Designing a minibinder against a putative pre-16S rRNA nuclease

The target is a putative pre-16S rRNA nuclease from Rhodothermales, or possibly one domain of it. The site lies mainly on helices toward its C-terminal end, together with nearby strand and loop residues.

Target sequence: MHSGRPRIVSVDYGERRVGLSIADPLRMFAQPLDTCSPEAAIEKLVAIHQSETIEVIVIGWPLEEEGSEGCATRHVNEYIRRLLSHMPDVNVVRWDERYTSEEAKVMLRGRSYRGKRGMVDQVAAGIILQEYLDAVSETTSPD

Starting binder, 84 residues: MISKKLKKLAKIILKIRKSEDVKDKKDKKHLERLQKLMEKALRKIEEGGDDEKKRKNVEFAELMLEVDISKFMKKLEEIKKEKR

All structures and binding outcomes here are computed, not measured. Each variant is compared with the parent, the best design so far, and substitutions always refer to the binder.

Should R33T/F60V be a priority for testing? No, predicted binding falls sharply. In the parent, Arg33 on helix 2 forms a salt bridge with target Asp134, while Phe60 on helix 3 nestles among target residues including Pro32, Met119 and Val123. The variant cannot be placed reliably. Both shorter side chains probably give up useful contacts, but their effects cannot be separated here.

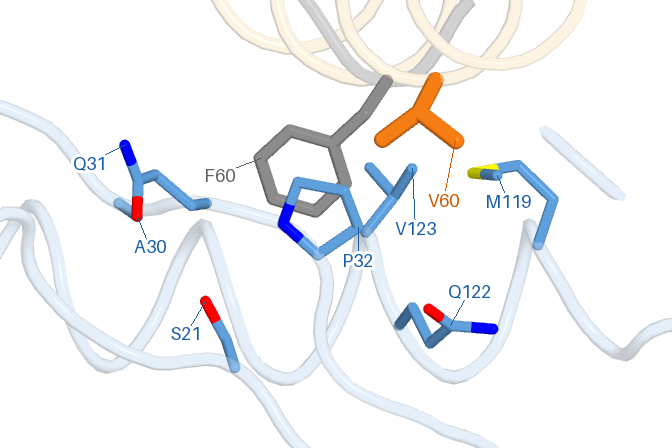
F60V laid onto the parent's pose near target Pro32, Met119 and Val123, with the old side chain gray, the new one orange and target residues blue. Only one of the repeated predictions is pictured each time, with dashes for its possible hydrogen bonds; the text goes by what most predictions agree on, which may be fewer bonds.

Does K74E leave the binder better or worse than the parent? Worse, by prediction. Lys74 on helix 3 pairs with target Glu103. The variant's pose is uncertain, but reversing the charge plausibly turns attraction into repulsion.

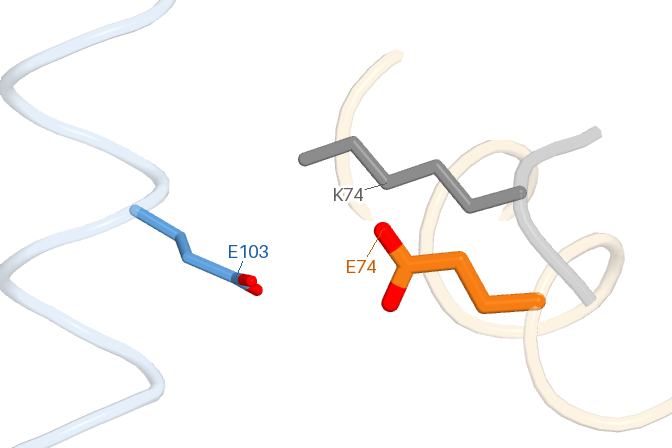
K74E beside target Glu103.

Would L37S/F60Y compromise the binder's hold? Yes, the modelled hold weakens. Leu37 on helix 2 rests against target Phe29, and serine offers less nonpolar surface. Tyrosine keeps the ring at binder position 60 but adds a hydroxyl that may be awkward to bury. With no dependable pose, either could be responsible.

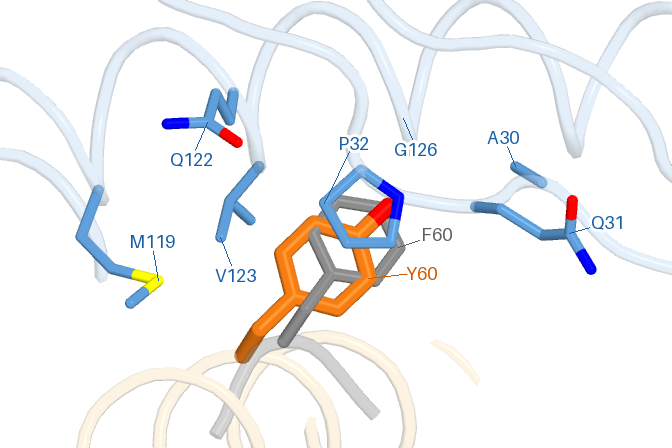
F60Y among target Gln31, Pro32, Met119 and Val123.

Is binding lost with E66A? Yes, computed binding declines. Glu66 on helix 3 forms a salt bridge with target Arg111, whereas alanine only grazes target Met107. The pose shifts, and binder Phe60 loses contact with target Gly126. A long polar side chain here may help keep the binder seated.

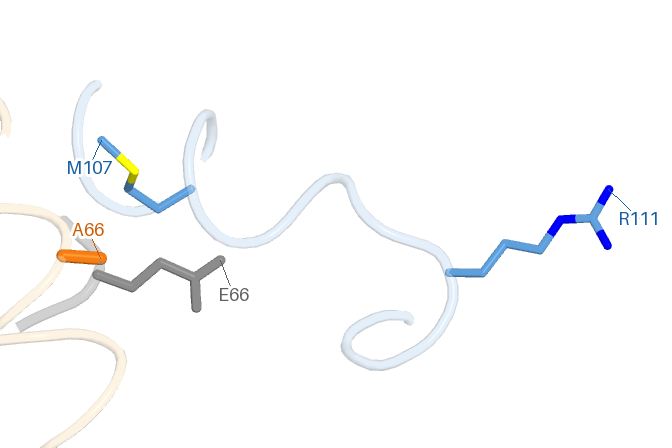
E66A near target Met107 and Arg111.

Would you expect L63M to help the binder engage the target? Yes, it should help. Leu63 on helix 3 touches target Leu108, Tyr113 and Val123. Methionine gives up Leu108, keeps the others and reaches Met119 and Val120, suggesting that its flexible chain fits this hydrophobic patch better. Binder Glu66 trades its salt bridge for a hydrogen bond to target Tyr113, and binder Ser70 meets target Met107. This variant becomes the parent.

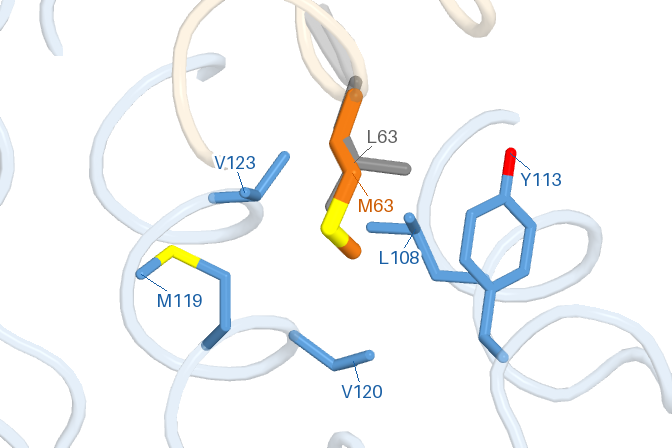
L63M with target Leu108, Tyr113, Met119, Val120 and Val123.

Does F60V alone deserve priority? No, predicted binding drops steeply, and no trustworthy pose emerges. The parent's ring spans target Ala30 to Pro32 on a strand and Met119, Gln122, Val123 and Gly126 on a helix. Valine is probably too short to bridge them, which could by itself account for the R33T/F60V result.

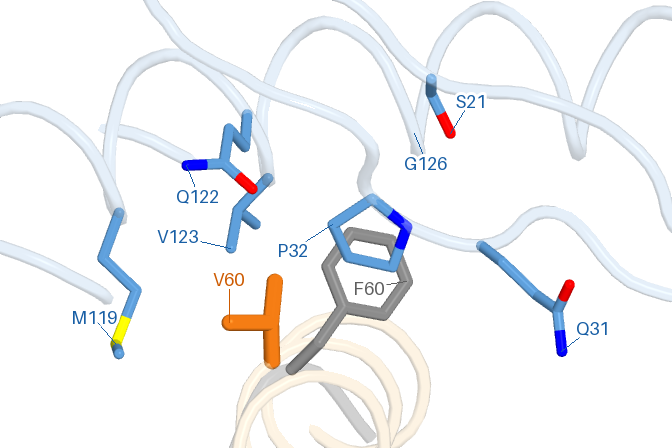
F60V near target Pro32, Met119, Gln122 and Val123.

Is the binder better or worse with L37N/S70Q? The prediction is worse. Asn37 still touches target Phe29, and Gln70 on helix 3 still touches target Met107, though binder Arg33 loses target Gln130. A polar amide may suit the aromatic ring less well than leucine does, but glutamine's bulk could also matter.

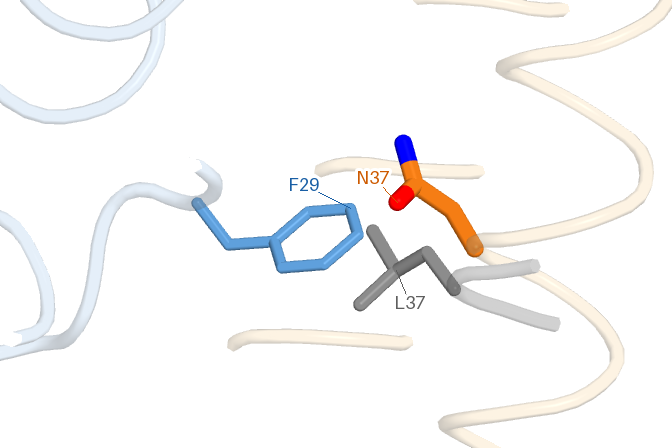
L37N beside target Phe29.

Is G48S likely to loosen the hold? No, the predicted hold stays about the same. Neither glycine nor serine in this binder loop makes lasting contact with the target. The parent keeps glycine.

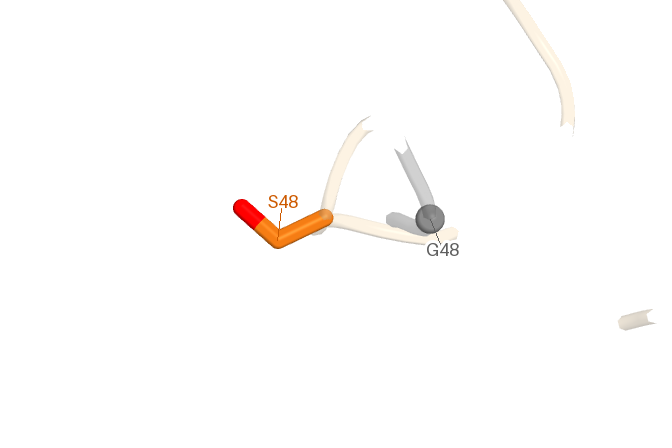
G48S with the parent laid onto the variant's pose and no target residue close enough to draw.

Does K26E/F60Q cost binding? Yes, computed binding declines greatly, and the pose is unresolved. Lys26 on helix 2 forms a salt bridge with target Glu138, which glutamate would be expected to repel. Glutamine also replaces the Phe60 ring with a polar group in largely nonpolar surroundings. Either change could do the damage.

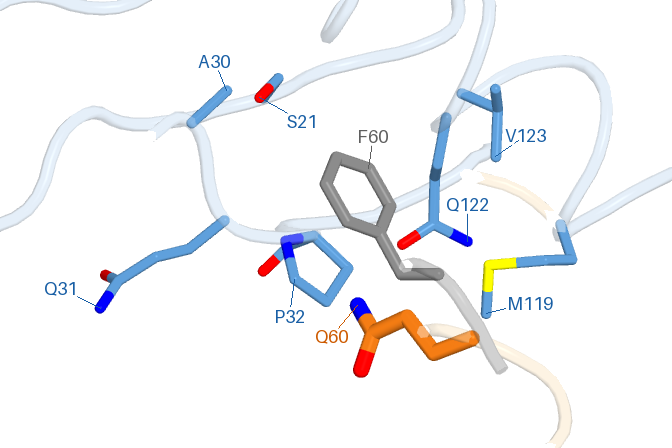
F60Q laid onto the parent's pose near target Pro32, Met119 and Val123.

Should M38A/K71R help engagement? Yes, it is predicted to help. Position 38 on helix 2 has no persistent target contact before or after. On helix 3, Lys71 leans on target Thr100, while arginine lightly brushes Thr100, Met107 and Glu131. Its broad, charged tip may suit this edge, but such faint contacts explain little, and alanine could contribute indirectly. Both substitutions carry forward.

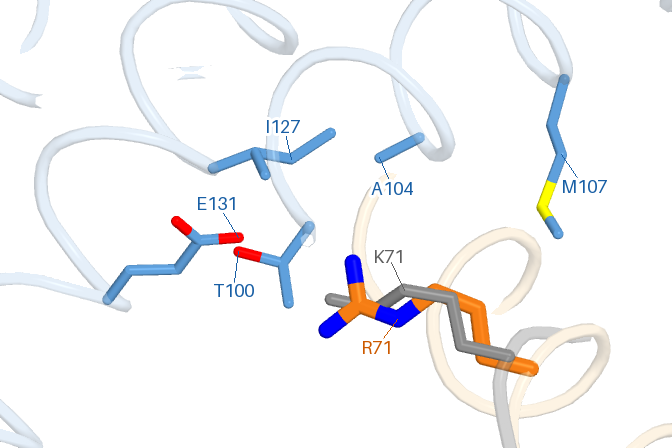
K71R near target Thr100, Met107 and Glu131.

Is R33L/V67E worth prioritizing? No, modelled binding falls a long way. Leucine cannot keep Arg33's salt bridge to target Asp134. Val67 on helix 3 sits against target Ala104, Leu108 and Ile127, where burying a glutamate would probably be costly. No reliable pose is found, and neither substitution can be singled out.

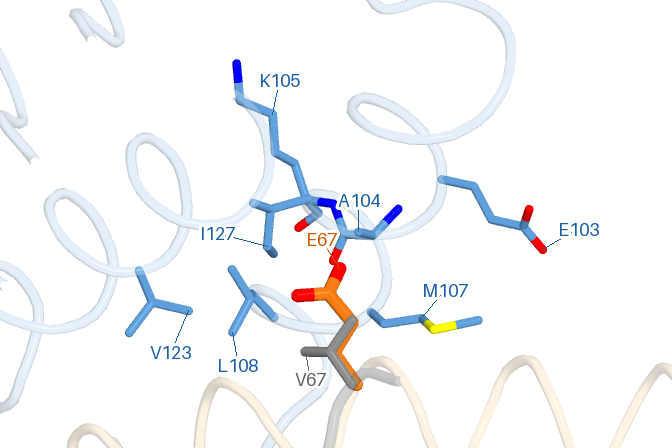
V67E laid onto the parent's pose near target Ala104, Leu108 and Ile127.

Does S3R make the binder better or worse? Neither; predicted binding looks about equal. This loop position near the binder's N-terminus stays clear of the target. Small rearrangements elsewhere, including a salt bridge from binder Arg71 to target Glu131, bring no net benefit, and the parent stands.

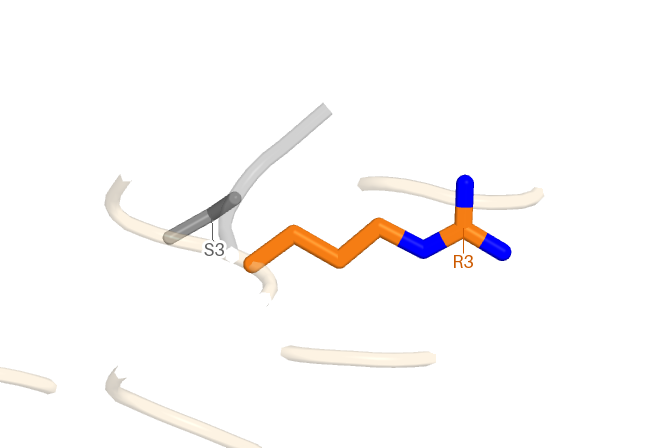
S3R, with no target residue close enough to draw.

Would V67M compromise the hold? Yes, severely, according to the prediction. Methionine keeps valine's contacts with target Ala104, Leu108 and Ile127 and adds Met107. However, binder Met63 loses target Tyr113, binder Arg33 loses target Gln130, and binder Lys5 comes near the like charge of target Arg111. The longer side chain may crowd this spot and disturb the fit elsewhere.

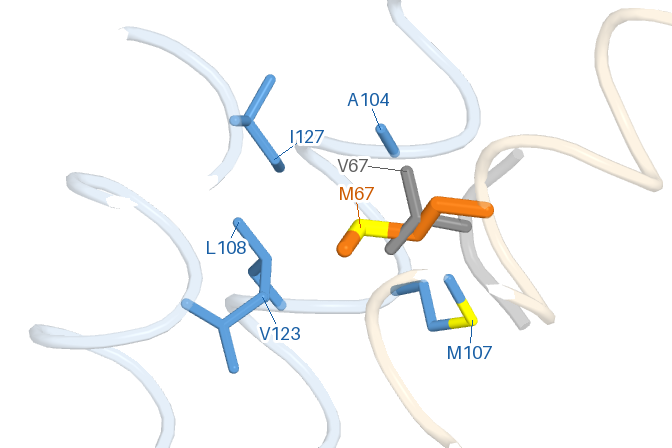
V67M among target Ala104, Met107, Leu108 and Ile127.

Is binding lost with L37V/S70T? No, it is preserved in the model. Val37 still meets target Phe29, and Thr70 rests on target Met107, which serine only skims in this parent. These conservative changes appear to retain the needed chemistry, but neither is kept.

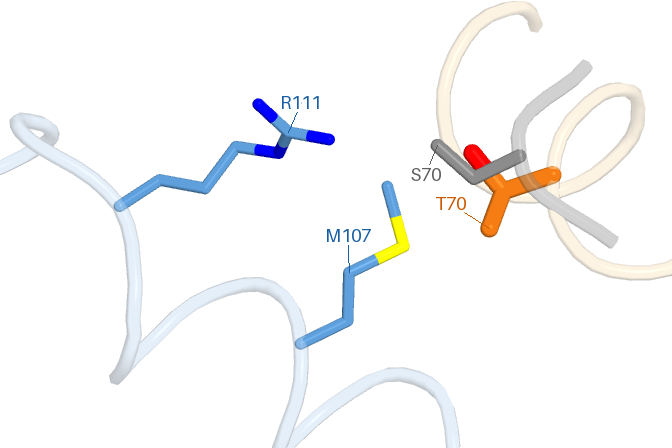
S70T near target Met107 and Arg111.

Would you expect E66Q to help engagement? No, predicted engagement seems unaffected. Glutamate and glutamine both make only slight contact with target Tyr113. The charge therefore seems dispensable in this parent, and the earlier alanine result may reflect lost length or polarity. Glu66 stays.

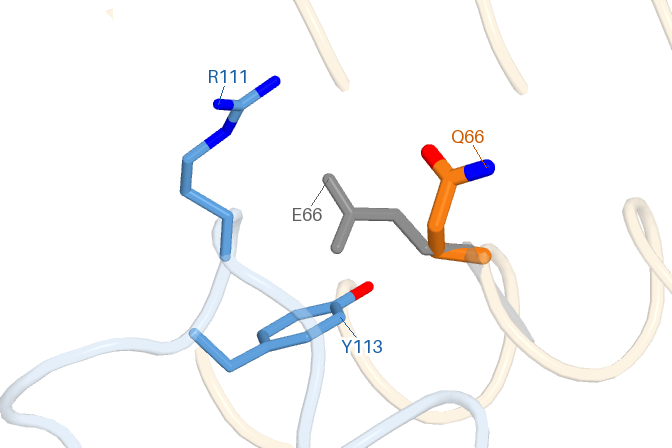
E66Q near target Arg111 and Tyr113.

Should D51E/M64F be prioritized? Yes, predicted binding rises. Both positions lie on helix 3, but 51 makes no sustained target contact with either residue. Phe64 keeps methionine's contacts with target Val123, Gly126 and Ile127 and adds Gln130. Binder Val67 moves from target Ile127 to Tyr113, and binder Arg33 loses Gln130. A flat ring plausibly covers the surface over target Gly126 well, although its effect is not isolated. The pair enters the parent.

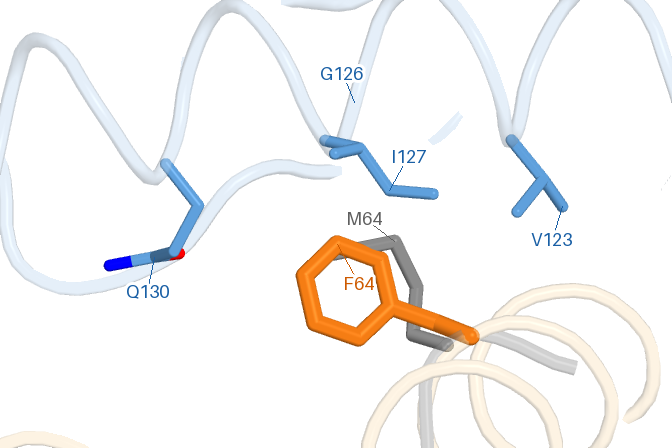
M64F against target Val123, Gly126, Ile127 and Gln130.

Does K40N/F60I leave binding better or worse? Much worse, by prediction. On helix 2, Asn40 loses the contact Lys40 makes with target Phe29. Ile60 retains only target Pro32, Met119 and Gln122, and binder Lys56 loses its hydrogen bond to the backbone of target Leu33. A new salt bridge between binder Glu59 and target Lys116 evidently does not compensate. The result fits a need for phenylalanine at 60, though K40N may contribute.

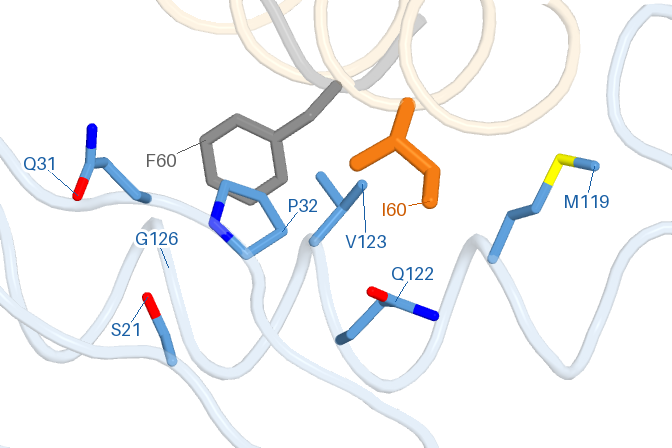
F60I near target Pro32, Met119, Gln122 and Val123.

Would E39D/A41L weaken the hold? Yes, the computed hold is far weaker, and the binder has no well-defined placement. Neither helix 2 position touches the target steadily in the parent, so contacts do not explain this. Aspartate favors helices less than glutamate, and leucine might crowd the binder's own fold.

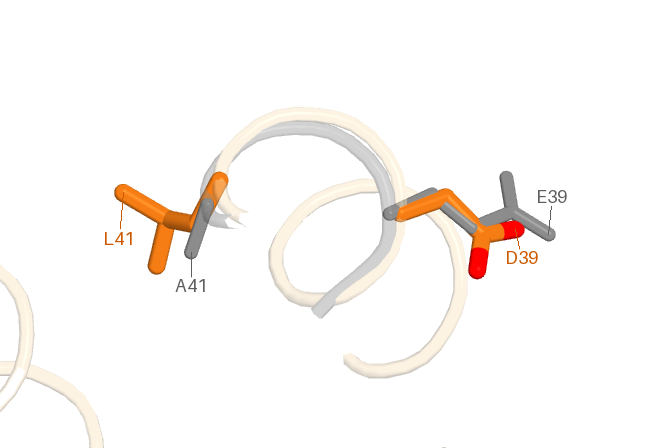
E39D/A41L laid onto the parent's pose, with no target residue close enough to draw.

The best design overall carries M38A/D51E/L63M/M64F/K71R. It is predicted to bind far better than the starting binder, and its interface is modelled with confidence.

Final sequence: MISKKLKKLAKIILKIRKSEDVKDKKDKKHLERLQKLAEKALRKIEEGGDEEKKRKNVEFAEMFLEVDISRFMKKLEEIKKEKR

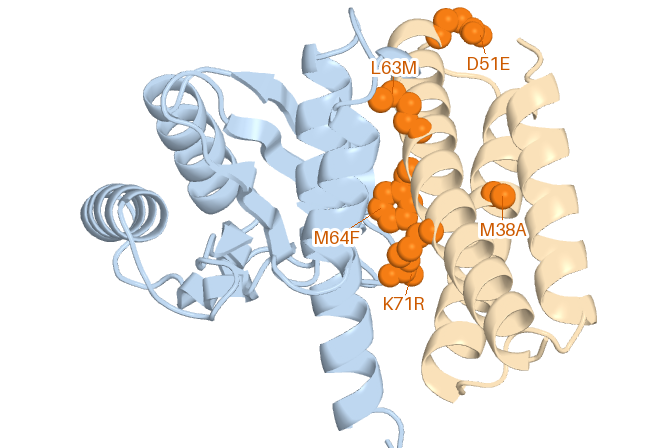
The final complex, with the target pale blue, the binder pale orange and side chains that differ from the start as orange spheres.

The predictions favor a hydrophobic face on binder helix 3. Phe60 bridges the target's strand and helix around Pro32 and Val123, and every variant replacing it fares worse. Flexible Met63 suits the patch at target Tyr113, Met119 and Val120. Phe64, favored as part of a pair, covers target Gly126 and Ile127, while compact Val67 fits beside target Ala104 and Leu108.

Around this core, the predictions favor positive side chains facing the target's acids: binder Lys26 with Glu138, Arg33 with Asp134 and Lys74 with Glu103, though only the last is tested alone. Arginine appears suitable at binder position 71, a long polar residue at 66 and a small one at 70. Target Phe29 seems to prefer leucine or valine at binder position 37, flanked by Lys36 and Lys40. The changes to avoid are losing the Phe60 ring, lengthening or charging position 67, trimming 66 to alanine and placing acids opposite the target's acids. Helix 2 positions that never touch the target also call for care, since changing them can sharply lower predicted binding.